The target is a zinc/iron-chelating domain-containing protein from Myxococcales.

Target sequence: MTIDTRGVPECTRCGACCFSDAPDYLAVLGVDSERMGRDAERWTESHNGRLYMRLQDGHCGALQITGDGRYLCSIYEKRPDVCRWLERGSGHCRGELKTKSDRARAALVQLRSRETKPQG

Starting minibinder sequence: SRLHRRMDALLDRLFDLIDEAKTTEAIFEIIAQNFDEFEEVVRFFDNRGDKRSPFLVVKIYFIRYLRAQQ

In silico complex, binder last:
Amino acid sequence: MTIDTRGVPECTRCGACCFSDAPDYLAVLGVDSERMGRDAERWTESHNGRLYMRLQDGHCGALQITGDGRYLCSIYEKRPDVCRWLERGSGHCRGELKTKSDRARAALVQLRSRETKPQG
Amino acid sequence: SRLHRRMDALLDRLFDLIDEAKTTEAIFEIIAQNFDEFEEVVRFFDNRGDKRSPFLVVKIYFIRYLRAQQ
Repeated sequence: MTIDTRGVPECTRCGACCFSDAPDYLAVLGVDSERMGRDAERWTESHNGRLYMRLQDGHCGALQITGDGRYLCSIYEKRPDVCRWLERGSGHCRGELKTKSDRARAALVQLRSRETKPQG
Repeated sequence: SRLHRRMDALLDRLFDLIDEAKTTEAIFEIIAQNFDEFEEVVRFFDNRGDKRSPFLVVKIYFIRYLRAQQ
């Protein structure tokens, strides 16, 4: 059985669900920490006794945006279960797409501006 | 409200149980042992559109547990 993904970009061209200003946005469970191993030290931080992915510039710190328009997780194979189980095209996915696609697009535009117009 | 605060406390307890587990199998055992509480929490907060991370984690694992029983 396949979830309907019409109108939902490929995840490497979307990035929306990696964006948030809430420091407690992406929970990192004990099982996630075990999977991440030493990567947890780099990419997570604690808030009120619970672990979360660190955010940077309004998105997950592990998110890499490339000039050719890809949104890549630098720890894709080890990412938290909240990310691993978010199905492309699901109601949750579509909700994130609806509310955050403008932010994801803006981040790419800003990156491209820096790459084509030296700051000086 | 008093009911909302009681459900928040239950959510926090269930999240903390899941958070301390080291394997998915252990999480599923926790859900099996506390099934009515997980069902009640998920129903309560899902009906209210809760998007907070503790609830999303609890909901994700509850749904995964149900799928694994099929």

All structures here are predicted, and every judgment about binding is computed from them rather than measured.

Trial 1 makes the edit I60R, and the modelled interaction is essentially unchanged. In the binder's third helix, Ile60 rests against the target's Val82 and Trp85. Arginine keeps only the tryptophan contact, and packing is also lost between binder Leu56 and target His92 and between binder Tyr61 and target Asp81. Arginine's hydrocarbon stem may partly stand in for isoleucine. The starting design remains the template, the best design so far, on which each new edit is made.

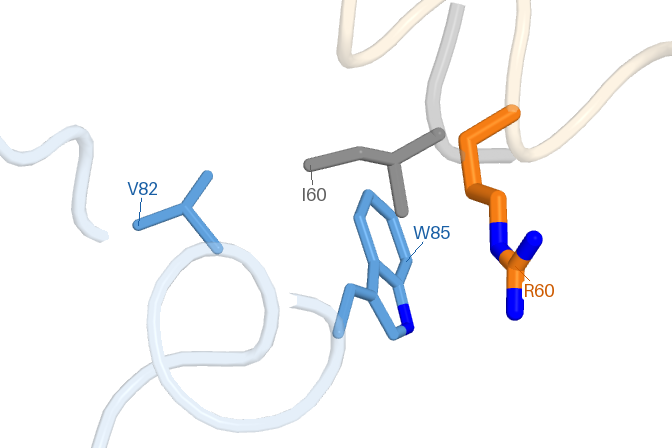
I60R beside target Val82 and Trp85, with the old side chain in gray, the new one in orange and target residues in blue. Only one of the repeated predictions is pictured each time, with dashes for its possible hydrogen bonds; the text counts only contacts that most of the models share.

With F15S in trial 2, the modelled interface deteriorates sharply. Phe15, in the binder's first helix, lies against target Ala27, Leu29 and Arg50, whereas serine offers just a hydrogen bond to Arg50. Binder Asp12 also loses its salt bridge to that arginine, and binder Asp19 loses its packing against target Leu29 and a hydrogen bond to the Gly30 backbone. The ring probably both covers nonpolar surface and steadies its neighbors.

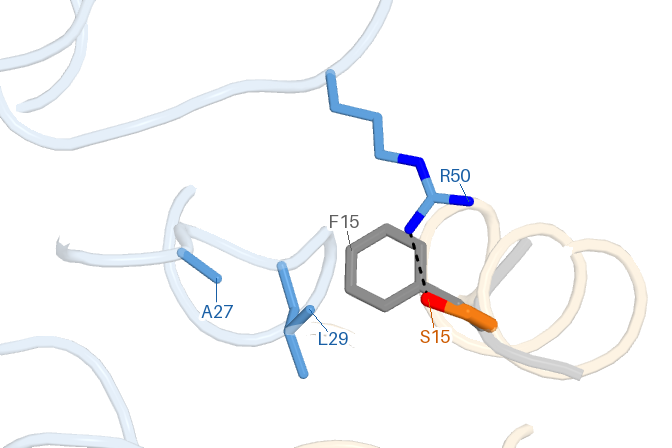
F15S with target residues Ala27, Leu29 and Arg50.

Trial 3, D16E, is computed to be unfavorable. Asp16 of the binder's first helix forms a salt bridge with target Arg50, but glutamate hardly meets that residue. Since the charge is the same, the likely problem is geometry: one extra methylene can put a carboxylate out of position.

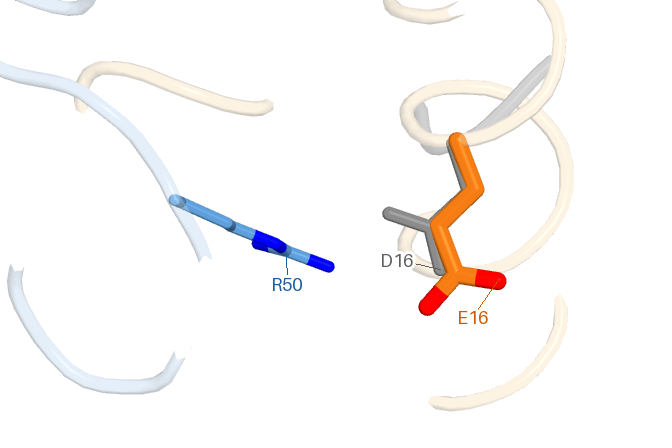
D16E next to the target's Arg50.

In trial 4, D12R, the modelled interaction gets weaker. Binder Asp12, a helical turn from Asp16, makes its own salt bridge to target Arg50. The edit replaces that pairing with two positive charges close together, so lost attraction and added repulsion may both contribute.

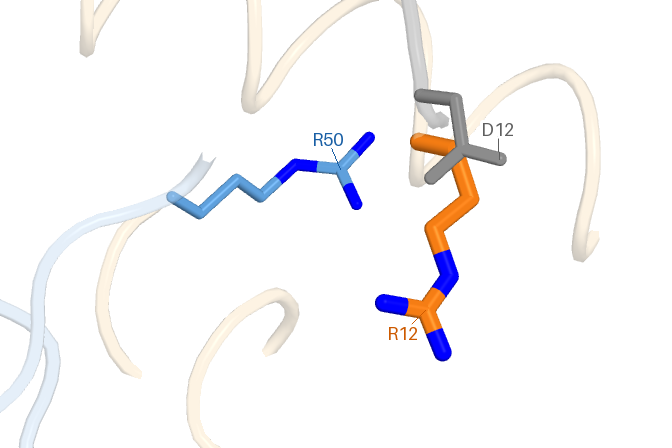
D12R and the target's Arg50.

D16F, in trial 5, is also computed to be unfavorable. The salt bridge to target Arg50 disappears, and the phenylalanine only grazes that side chain. Aromatic rings can stack against arginine, but no such replacement appears here. Both edits at binder position 16 give up the same bridge, which suggests that it is worth keeping.

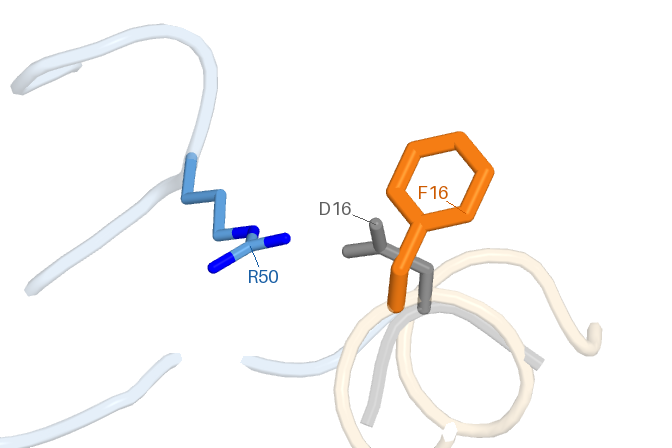
D16F shown with target Arg50.

Trial 6 introduces S53E, and the modelled interface holds level. Ser53, in the binder's third helix, hydrogen-bonds to the backbone of target Ala27, and glutamate keeps such a bond while also packing against that residue. Elsewhere, binder Ala21 gains a backbone hydrogen bond with target Val31, but binder Phe15 loses its contact with Ala27. The gains and the loss may simply cancel.

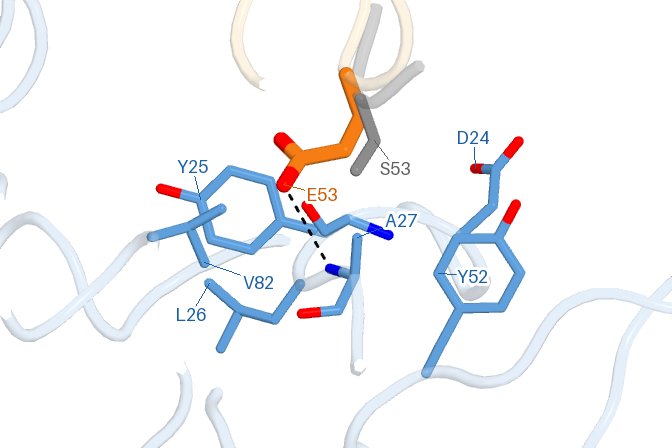
S53E among target Asp24, Tyr25, Leu26, Ala27, Tyr52 and Val82.

After I60Y in trial 7, the modelled interaction is about as strong as the template's. Like arginine at this binder position, tyrosine stays against target Trp85 and lets go of Val82. The site seems to accept quite different large side chains, though neither improves on isoleucine.

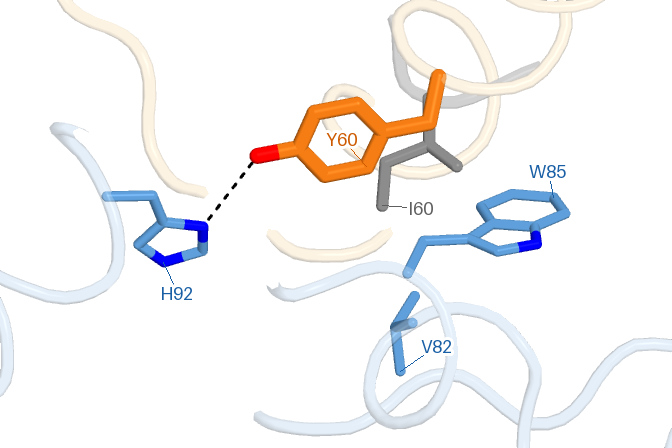
I60Y with the target's Val82, Trp85 and His92.

Trial 8, K22H, is computed to be neutral. Lys22 sits in the loop after the binder's first helix, where it lies against target Glu34 and forms a salt bridge with it. Histidine makes a hydrogen bond to the same glutamate instead, so a polar contact appears to serve about as well as a charge pair.

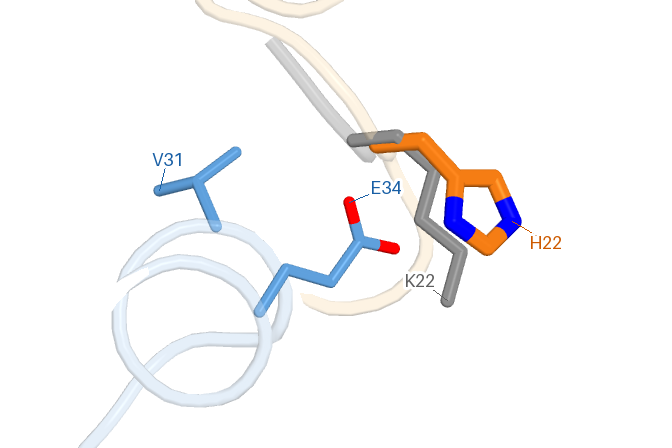
K22H near target Val31 and Glu34.

Y61M in trial 9 makes little difference to the modelled interface. From the binder's third helix, Tyr61 contacts target Leu29 and Asp81 and hydrogen-bonds to the latter. Methionine merely brushes Asp81, and the salt bridge from binder Lys22 to target Glu34 goes too. The contacts do not explain why these losses cost so little.

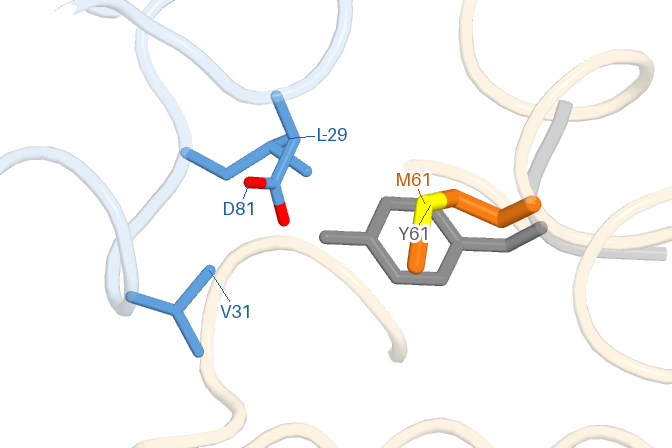
Y61M with target Leu29, Val31 and Asp81.

In trial 10, D19Y leaves the modelled interaction much as it was. Asp19, in the binder's first helix, touches target Leu29 and hydrogen-bonds to the backbone of Gly30. Tyrosine retains the Leu29 contact and the bond between the two backbones, but gives up aspartate's other bond to Gly30. It adds packing against target Arg50 and a hydrogen bond to the backbone of target Leu51, while binder Ala21 gains a backbone bond with target Val31. The exchange looks even, so additional contacts need not mean a better design.

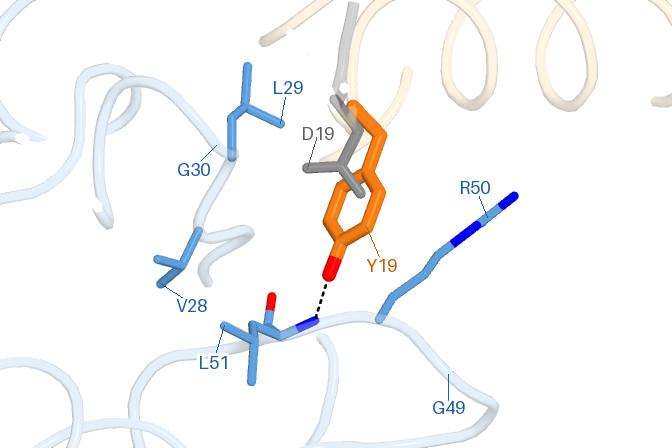
D19Y amid target Val28, Leu29, Gly30, Gly49, Arg50 and Leu51.

Trial 11 brings Y61R, and the modelled interaction gets much weaker. The binder adopts a different pose, in which Arg61 lies against target Trp85 instead of making tyrosine's contacts with Leu29 and Asp81. One might expect arginine to pair with the aspartate, but it does not. Because methionine is tolerated here, the likelier trouble is placing a charge beside the target's nonpolar Leu29, rather than losing the ring.

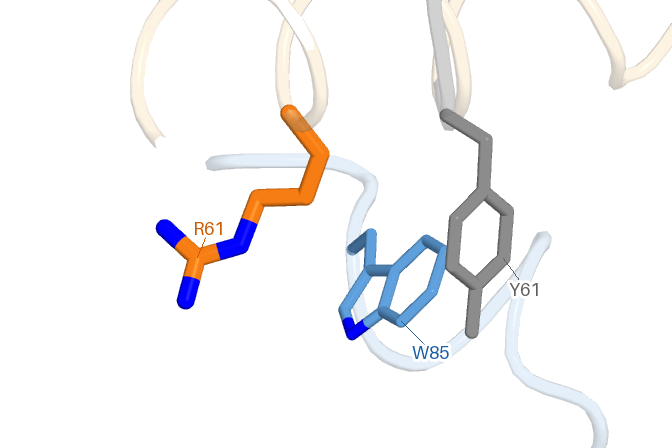
Y61R with target Trp85, the old binder laid onto the new pose.

With R64Y in trial 12, the modelled interface neither improves nor deteriorates appreciably. Arg64, in the binder's third helix, forms a salt bridge with target Asp81 and leans on Trp85. Tyrosine preserves only the tryptophan contact. Either the bridge contributes little or aromatic packing makes up for it.

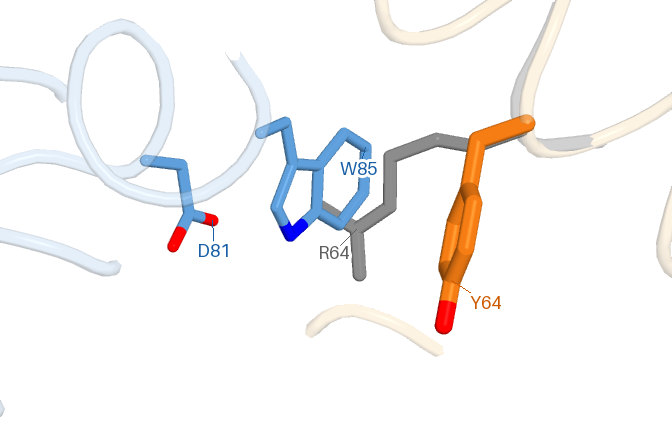
R64Y beside target Asp81 and Trp85.

Trial 13, T23V, is computed to be strongly unfavorable. Thr23 in the binder's loop has only a glancing contact with target Val31, and the variant cannot be placed on the target with confidence, so contacts offer no explanation. Valine resembles threonine in shape but lacks its hydroxyl, which might help organize the loop leading into the second helix. The template is still the starting design.

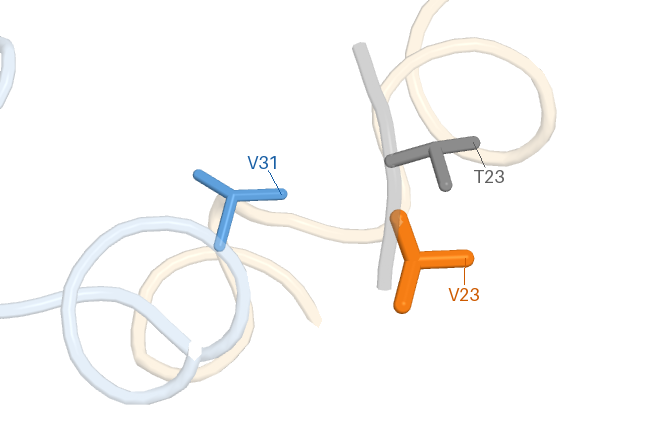
T23V near target Val31, with the variant laid onto the earlier design's pose.

With A21M in trial 14, the modelled interface improves. Ala21, in the same binder loop, scarcely reaches target Gly30 and Val31. Met21 makes a backbone-to-backbone hydrogen bond with Val31, although binder Lys22 loses its salt bridge to target Glu34. The new bond does not involve the side chain, so methionine may act by shifting the loop. That bond also appears with S53E and D19Y without a net gain, so it may be only part of the reason. The A21M design becomes the template.

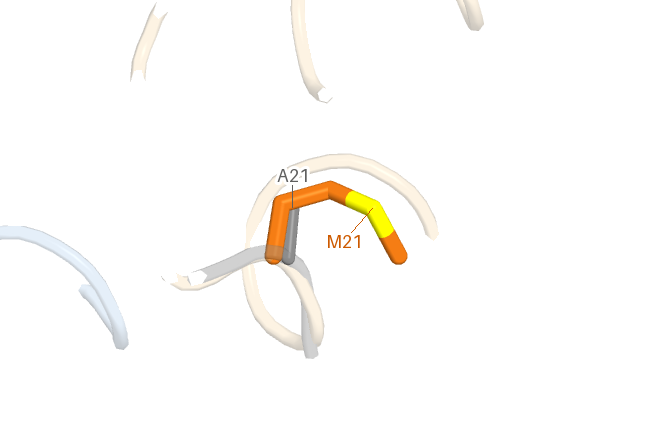
A21M on the binder, with no target residue close enough to be drawn.

Trial 15 adds I60K, and the modelled interaction gets weaker. Lysine keeps contact with target Trp85 but not Val82. As with arginine, binder Leu56 and Tyr61 lose their packing on target His92 and Asp81, respectively, and this time the salt bridge from binder Arg64 to Asp81 breaks as well. R64Y loses that bridge without evident cost, so the accumulated losses may be what matters. The template also differs from that of trial 1, which limits the comparison.

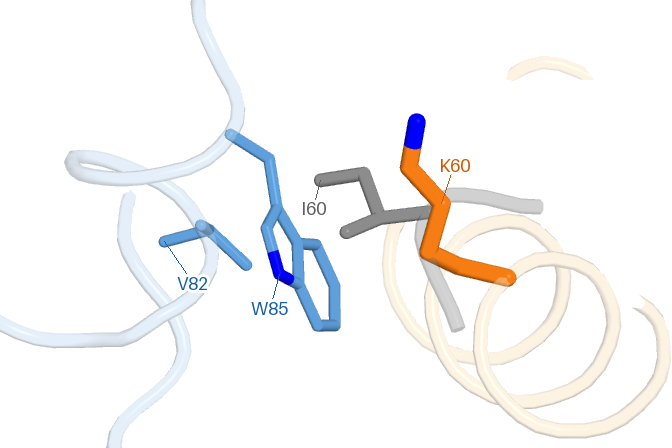
I60K alongside target Val82 and Trp85.

In trial 16, K22G, the modelled interface deteriorates greatly. In this template binder Lys22 only skims target Val31 and Glu34, and glycine still skims Val31, so the contacts do not account for so large an effect. Glycine allows much more backbone freedom than lysine or the previously tolerated histidine, and it may loosen the loop.

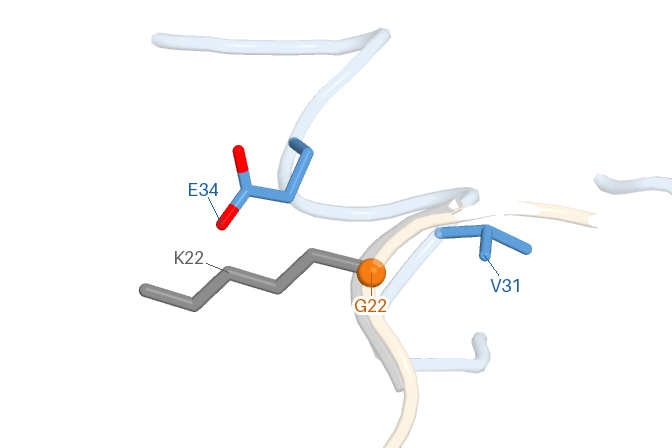
K22G with the target's Val31 and Glu34.

Trial 17, V57L, is computed to be favorable. Val57, in the binder's third helix, contacts only target Leu29, while the longer leucine reaches Ala27, Leu29, Asp81 and Val82. It plausibly fills space between two stretches of the target chain. Binder Ile18 now meets target Leu29, binder Ser53 meets target Leu26, and binder Lys22 regains its salt bridge with target Glu34. In exchange, binder Leu56, Ile60 and Arg64 lose their packing against target His92, Val82 and Trp85, respectively. The edit joins A21M in the template.

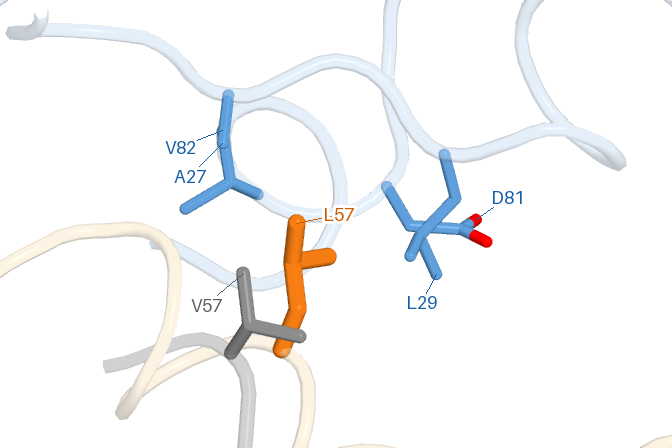
V57L among target Ala27, Leu29, Asp81 and Val82.

The best design overall is A21M+V57L. Its modelled interaction is much stronger than that of the starting design, and its interface is predicted with confidence.

Final sequence: SRLHRRMDALLDRLFDLIDEMKTTEAIFEIIAQNFDEFEEVVRFFDNRGDKRSPFLLVKIYFIRYLRAQQ

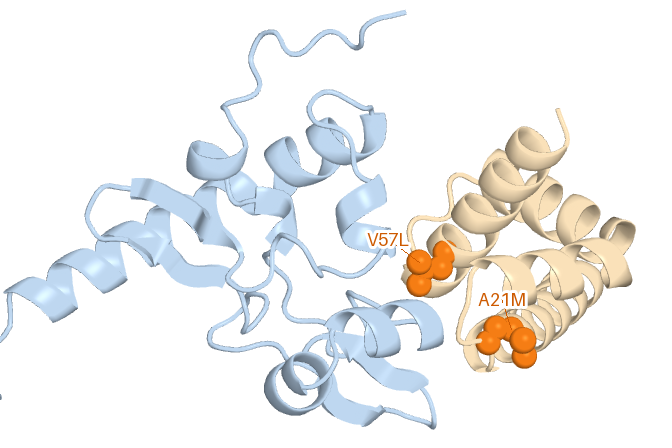
The whole final complex, with the target in pale blue, the binder in pale orange and the side chains changed by A21M+V57L as orange spheres.

Against this target, the predictions favor a binder that surrounds the target's Leu29 with mostly nonpolar side chains. On the binder, that means a large one such as phenylalanine at 15, leucine in preference to valine at 57, and an uncharged residue such as tyrosine or methionine at 61, with Ile18 alongside. Next to this patch, the target's Arg50 is best met by aspartates at binder positions 12 and 16, and at 16 length appears to matter as well as charge.

In the binder's loop, the predictions favor methionine at 21 and threonine at 23, with lysine at 22, where histidine is also tolerated in the starting design. Binder positions 19 and 21 pair their backbones with those of target Gly30 and Val31. In the third helix, position 53 hydrogen-bonds to the target's backbone, while Leu56 and Ile60 cover target Trp85. There seems to be some latitude at binder positions 19, 53, 60 and 64, where D19Y, S53E, I60R, I60Y and R64Y are each computed to be neutral in the starting design.

The changes to the binder that the predictions disfavor are arginine at 12 or 61, lysine at 60, serine at 15, and glutamate or phenylalanine at 16. They also weigh heavily against glycine at 22 and valine at 23, so a loop residue that hardly contacts the target should not be assumed free to change.